# Nanobody substitutions against an RNase H type-1 domain-containing protein

The target was an RNase H type-1 domain-containing protein from Lactobacillales.

Target sequence: MIRVRTDAAVNGNPGKVGIGIEILYEKQQFLFKENSEQLMDNHQAELWAIYRALIILQEKEWHHDMIFLNSDSKFAMMAIEKNYTKQVAYQEILKKVQGELQFFPQLFLEWIPEKENRGADQLARQALQQILGK

Starting nanobody, numbered sequentially along the chain: DVQLVESGGGLVQAGGSLRLSCAASGFTLGDYSMYWGRQAPGKGREWVSGISEFGGIKYYADSVKGRFTISRDNAKNTLYLQMNNLKPEDTALYYCARRESTESFDFYWGQGTQVTVSS

Computed backbone of the complex, before any changes:
Amino acid sequence: MIRVRTDAAVNGNPGKVGIGIEILYEKQQFLFKENSEQLMDNHQAELWAIYRALIILQEKEWHHDMIFLNSDSKFAMMAIEKNYTKQVAYQEILKKVQGELQFFPQLFLEWIPEKENRGADQLARQALQQILGK
Amino acid sequence: DVQLVESGGGLVQAGGSLRLSCAASGFTLGDYSMYWGRQAPGKGREWVSGISEFGGIKYYADSVKGRFTISRDNAKNTLYLQMNNLKPEDTALYYCARRESTESFDFYWGQGTQVTVSS
């Protein structure tokens, strides 16, 4: 079983982006952080963090395991759950996320409060600082 | 206390149908992802189906896709599994489950309801 926690940090709205990804595989922890010069708002960035986590899980060939994907973004969780967003700006990244989810036979979404997501948040902030501070 | 009580099992001929129920108490079912698992005689427990806390995502094991449908009624605090076109290999003790927390991989399990499919 795998637990994945994602978070994003954005400098502005829209702004430059850092993302953090924590993967707990059984009892072993794996940490990832990435950044982007492409400007995003908070909602785009949260969906992009989930998208990148799905790609990383596939690259490691872990996507067949039972996976619990945690996010503190109710927007991202509901948009993925419904496969729908009213705002056109989020439809492209949502489509990418849904496209990758097809390869995950046992992936479950779970919302968590921000205070339970501090590890992924710290990674996201570190990744953002790398692109801001150079 | 968290309690899960399964019902609706029984003996059925191959090709038949059953509807399982899982009555939840001690928590609000609509706030959690819910699962069905099963255990055949002499085998390990396997996952059958799941429904997300938002109700939009449902998953099924490949062996039951197109035959089984998971659903819930949050007003009744009850989870369901509609099982159609039953096969002898579906014979098992069926359990509903909820995760204990988002921090661990532990589950609350019900006692189970027996499903027996005769040829």

All structures and binding outcomes here came from prediction, not measurement.

## 1. p.Tyr35Ile/p.Gly55Tyr/p.Ile57Val/p.Phe105Lys

In the starting binder, Tyr35 (CDR1) lay against target Met66 and Phe108. In CDR2, Gly55 grazed target Glu81, while Ile57 contacted target Glu81 and Leu109. Phe105 (CDR3) nestled among target Met1, Ile2, Arg3, Leu24, Glu26 and Phe68.

The prediction read as a large loss for binding. No reliable pose emerged, so the cause stayed unclear, although lysine probably suited that largely hydrophobic patch poorly.

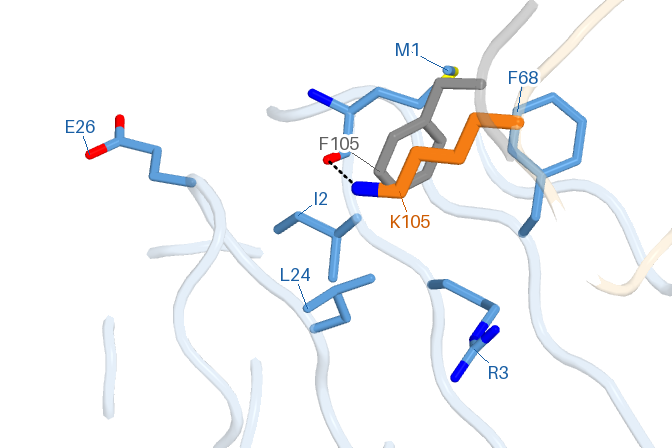
The p.Phe105Lys site, with the old side chain gray, the new one orange, and target residues including Met1, Leu24 and Phe68 blue. Throughout, dashed lines are the polar contacts of just the one model drawn; the text goes by what most predictions agree on, which may be fewer bonds.

## 2. p.Tyr59Leu/p.Arg99Lys/p.Glu103Ser/p.Phe105Val

Binder Tyr59 (CDR2) rested on target Gln106 and Phe108. In CDR3, Arg99 formed a salt bridge with target Glu110, Glu103 paired with target Arg3 and Arg5, and Phe105 covered the hydrophobic patch.

Following these substitutions, the complex showed severely impaired predicted binding. The binder could not be placed confidently, and no substitution could be singled out.

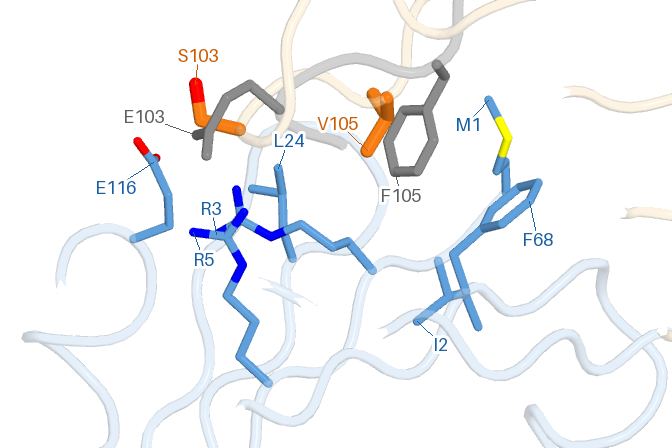
Substitutions p.Phe105Val/p.Glu103Ser near target Arg3, Arg5, Leu24 and Phe68.

## 3. p.Tyr35Trp/p.Glu53Met/p.Gly55His/p.Arg99Asn

Binder Tyr35 touched target Met66 and Phe108, and binder Arg99 engaged target Phe68 and Glu110. CDR2 residues Glu53 and Gly55 only skimmed the surface.

With these substitutions in place, the binder was predicted to underperform the parent by far. The pose shifted: Trp35 met target Phe68 and Phe108, Met53 reached target Trp111, and His55 leaned on the target's Glu81 helix. Asn99 hydrogen-bonded to target Arg3 and Glu110, perhaps a poor exchange for the salt bridge.

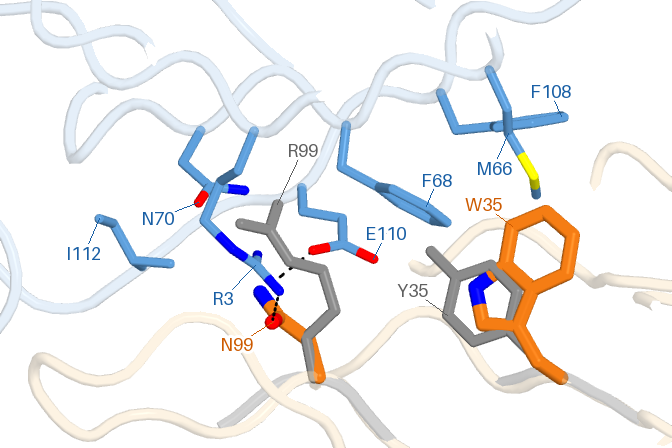
Substitutions p.Arg99Asn/p.Tyr35Trp near target Phe68, Phe108 and Glu110, with the parent overlaid on the new pose.

## 4. p.Gly55His

Binder Gly55, previously changed only in combination, lightly touched target Glu81.

The p.Gly55His variant lost predicted affinity. Histidine reached target Met78, but binder Gly56 lost its backbone hydrogen bond to target Glu81, and binder Tyr59 left target Gln106. Glycine's flexibility may have helped CDR2 settle against the helix.

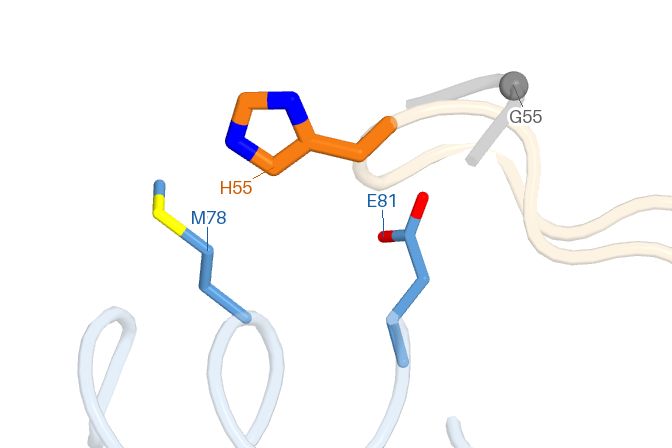
Substitution p.Gly55His beside target Met78 and Glu81, with the parent overlaid on the new pose.

## 5. p.Ser33Asn

Binder Ser33 (CDR1) scarcely reached Leu109, on a target strand.

By prediction, p.Ser33Asn was a gain for binding, and the variant became the parent. Asn33 hydrogen-bonded to the Leu109 backbone, suggesting that the longer polar side chain spanned a gap that serine could not.

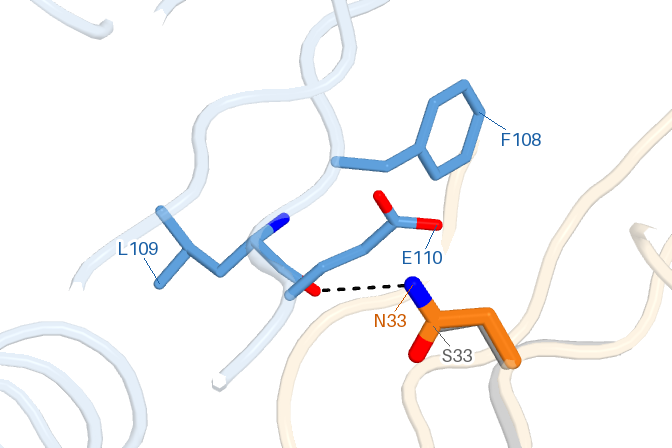
Substitution p.Ser33Asn beside target Phe108, Leu109 and Glu110.

## 6. p.Asn33Leu/p.Glu103Thr

Binder Asn33 bonded to the target's Leu109 backbone, and binder Glu103 formed salt bridges with target Arg3 and Arg5.

Following both substitutions, the modelled complex showed greatly impaired binding. Leu33 lay against target Phe108 and Glu110 without the hydrogen bond. Thr103 kept a backbone hydrogen bond to Arg3 but, being neutral, neither salt bridge. Both losses probably contributed.

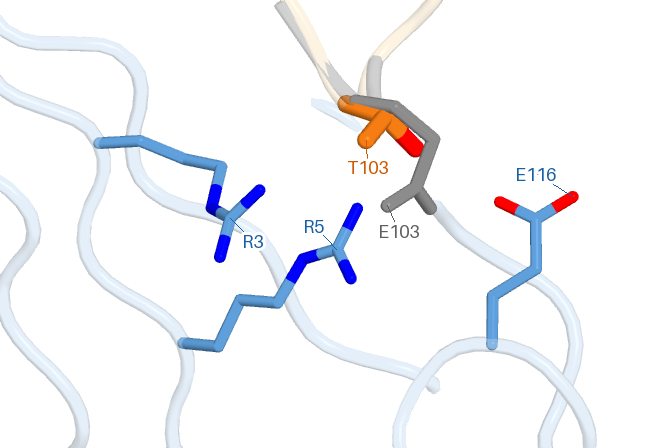
Substitution p.Glu103Thr near target Arg3, Arg5 and Glu116.

## 7. p.Phe54Ser/p.Phe107Leu

Binder Phe54 (CDR2) covered target Met77, Met78 and Glu81, while Phe107 (CDR3) touched target Met1 and Phe68.

With both rings replaced, the binder was expected to fall far short of the parent. Ser54 hydrogen-bonded to Glu81, and Leu107 found no lasting contact. Lost aromatic packing was a likely cause, though the two effects were not separated.

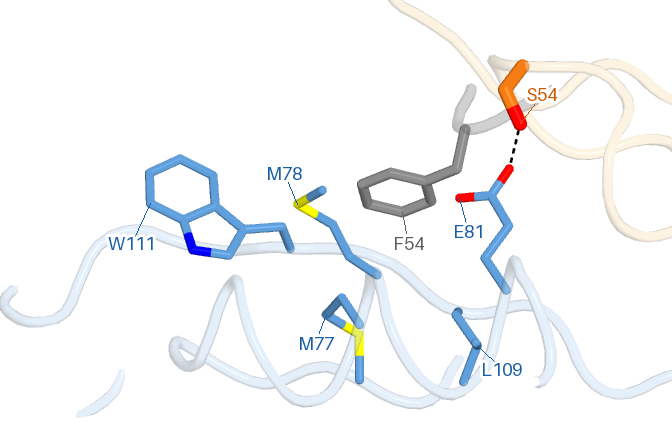
Substitution p.Phe54Ser near target Met77, Met78 and Glu81.

## 8. p.Asn33Leu

Binder Asn33, the hydrogen-bond partner of target Leu109, was replaced alone.

The p.Asn33Leu variant lost computed affinity. Leucine fitted against target Phe108, Leu109 and Glu110, but its side chain could not hydrogen-bond, and binder Ile57 also lost its backbone bond to target Glu81. Extra packing apparently did not compensate.

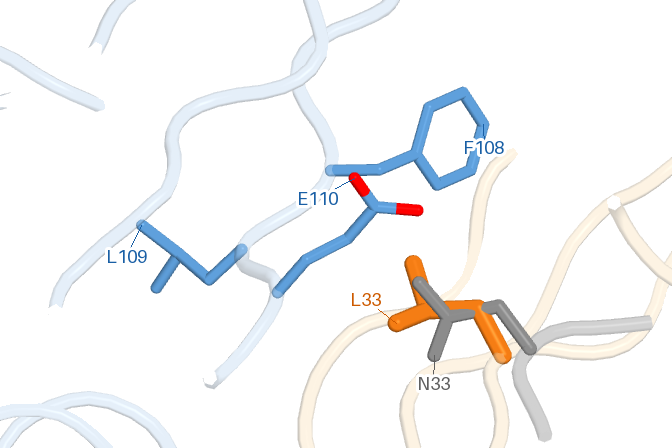
Substitution p.Asn33Leu beside target Phe108, Leu109 and Glu110.

## 9. p.Tyr35Val

In this parent, binder Tyr35 rested on target Phe108.

The substitution registered as a predicted loss for binding. Val35 still touched Phe108, which binder Asn33 now reached too, so the contacts did not explain the decline.

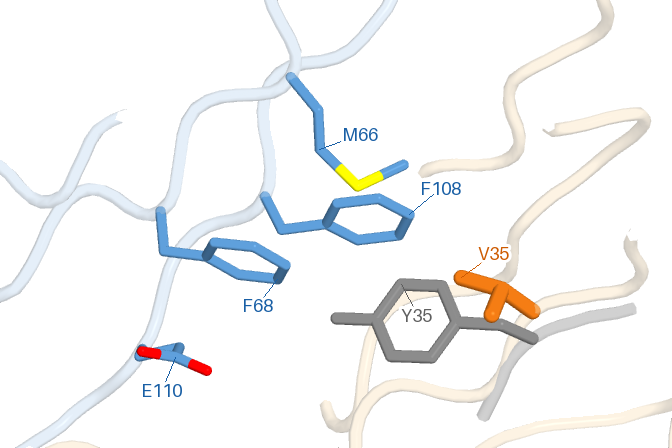
Substitution p.Tyr35Val near target Met66, Phe68 and Phe108.

## 10. p.Phe105Asn

Binder Phe105 spanned the target's first residues, Leu24, Glu26 and Phe68.

Following p.Phe105Asn, the complex showed much weaker predicted binding. Asn105 retained only target Met1 and Leu24, and binder Ser52 and Phe54 lost contacts with the Glu81 helix. A small polar residue seemingly anchored CDR3 poorly, with effects reaching CDR2.

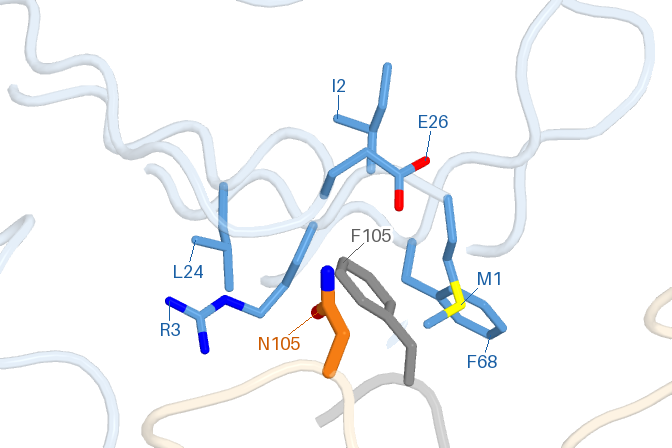
Substitution p.Phe105Asn among target Met1, Ile2, Leu24 and Phe68.

## 11. p.Glu53Gln/p.Gly56Ser/p.Ile57Leu/p.Ser101Asp

Binder Glu53 skimmed target Leu109, Glu110 and Trp111. Binder Gly56 grazed target Glu81, which binder Ile57 held through packing and a backbone hydrogen bond. Ser101 (CDR3) had no stable contact.

With these substitutions in place, the binder was predicted to outbind the parent, and all four were carried forward. Ser56 pressed against Glu81 and made backbone and side-chain hydrogen bonds to it. Leu57 touched target Glu81 and Leu109 without the backbone bond, while Gln53 and Asp101 had no steady partners. The serine's bonds plausibly helped, but no variant isolated them.

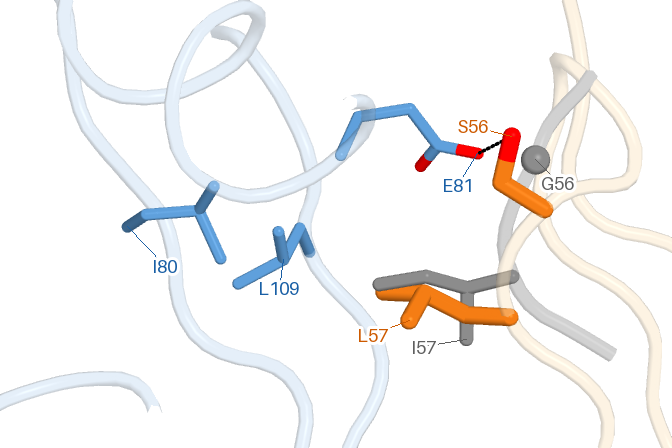
Substitutions p.Ile57Leu/p.Gly56Ser beside target Ile80, Glu81 and Leu109.

## 12. p.Phe105Pro

Binder Phe105 still occupied the patch around target Leu24 and Phe68.

The p.Phe105Pro variant suffered a large drop in predicted affinity. Pro105 touched only target Met1, and binder Glu103 lost its backbone hydrogen bond to target Arg3. Proline offered less surface and may also have distorted CDR3.

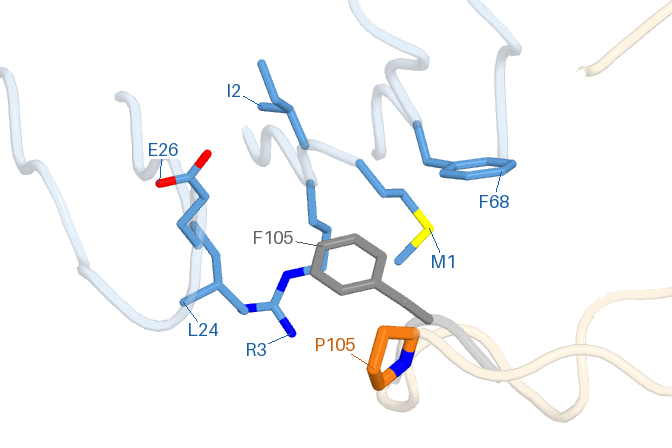
Substitution p.Phe105Pro near target Met1, Arg3, Leu24 and Phe68.

## 13. p.Gly55Lys/p.Phe105Ile

Binder Gly55 brushed target Glu81, and binder Phe105 filled the hydrophobic patch.

The pair amounted to a large computed loss for binding. In a shifted pose, Lys55 hardly reached target Met78, and Ile105 kept only target Met1 and Leu24. Hydrophobicity alone seemed not to replace the ring, although the lysine could also have contributed.

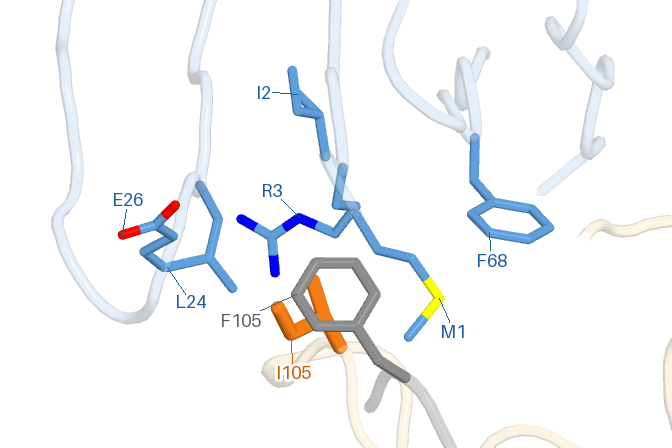
Substitution p.Phe105Ile near target Met1, Leu24 and Phe68.

## 14. p.Asn33His/p.Tyr35Gln

In CDR1, Asn33 bonded to the target's Leu109 backbone, and Tyr35 contacted target Met66, Phe68 and Phe108.

Following these substitutions, the complex showed improved predicted binding, and the variant became the parent. His33 lay against target Phe68, Phe108 and Glu110 and hydrogen-bonded to Glu110, while Gln35 kept Phe108. Histidine may have combined ring packing with polar bonding, but neither substitution was tested alone.

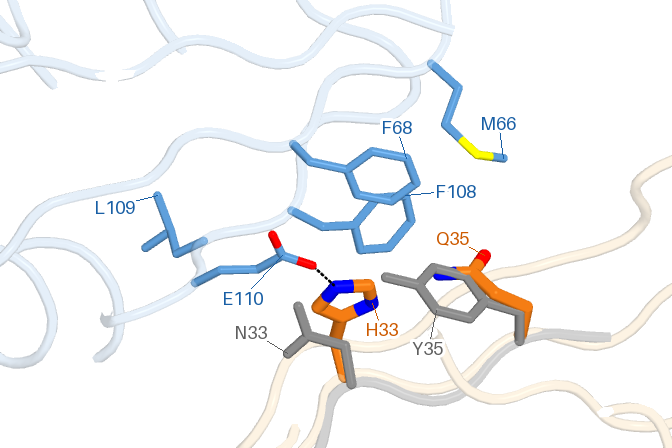
Substitutions p.Asn33His/p.Tyr35Gln near target Phe68, Phe108 and Glu110.

## 15. p.Phe107Ser

Binder Phe107 sat against target Met1 and Phe68.

With p.Phe107Ser in place, the binder was predicted to trail the parent by a wide margin. No trustworthy pose was obtained; serine was presumably too small and polar for these nonpolar partners.

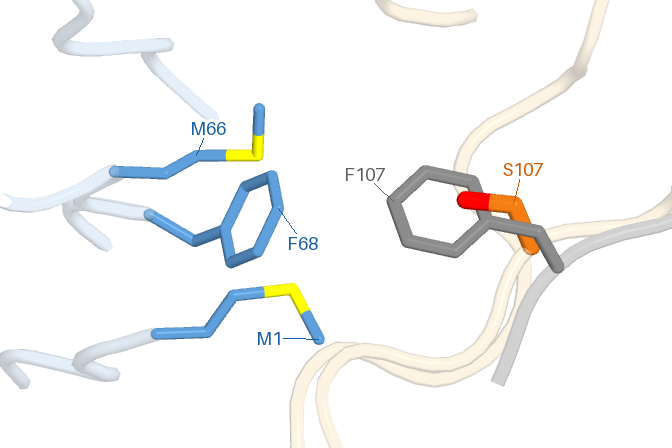
Substitution p.Phe107Ser near target Met1, Met66 and Phe68, with the variant overlaid on the parent's pose.

## 16. p.Arg99Ile/p.Glu103Ser

Binder Arg99 touched target Phe68 and paired with target Glu110, while binder Glu103 paired with target Arg3 and Arg5.

This variant lost much of its predicted affinity. Its pose was too uncertain to assign contacts, but removing both salt-bridging charges was a likely cause.

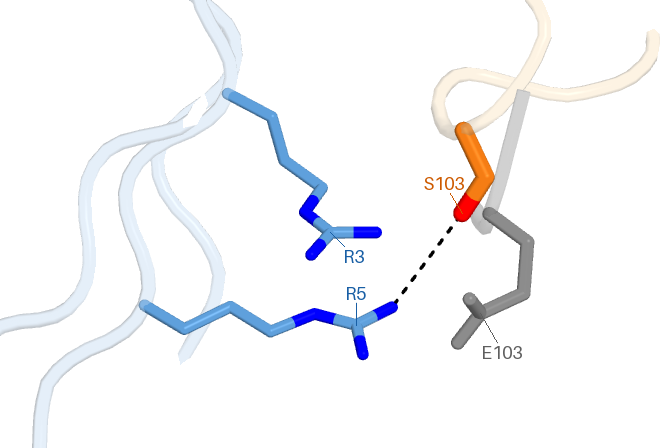
Substitution p.Glu103Ser beside target Arg3 and Arg5.

## Final design and target preferences

Variant 14 was the best overall, with a confidently modelled interface and far better predicted binding than the start. It carried p.Ser33His/p.Tyr35Gln/p.Glu53Gln/p.Gly56Ser/p.Ile57Leu/p.Ser101Asp.

Final sequence: DVQLVESGGGLVQAGGSLRLSCAASGFTLGDYHMQWGRQAPGKGREWVSGISQFGSLKYYADSVKGRFTISRDNAKNTLYLQMNNLKPEDTALYYCARREDTESFDFYWGQGTQVTVSS

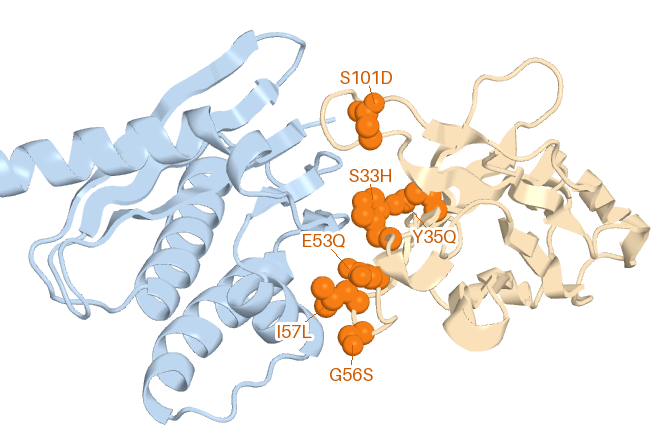
The final complex, with the target pale blue, the binder pale orange, and side chains differing from the start as orange spheres.

The predictions favored phenylalanine at binder positions 105 and 107, against the target patch around Met1 and Phe68. They also appeared to favor complementary charges, binder Arg99 facing target Glu110 and binder Glu103 facing target Arg3 and Arg5, although these were only changed in combination. Binder position 33 did best with a polar side chain long enough to hydrogen-bond to the target strand at Leu109 or Glu110. In the favored CDR2, Ser52 and Ser56 bonded to target Glu81, Phe54 covered target Met78, and Tyr59 lay along target residues 105–108.

The predictions argued against replacing the CDR3 rings with smaller or polar residues, neutralizing the salt bridges, or giving the binder leucine at 33, valine at 35 or a bulky residue in place of Gly55.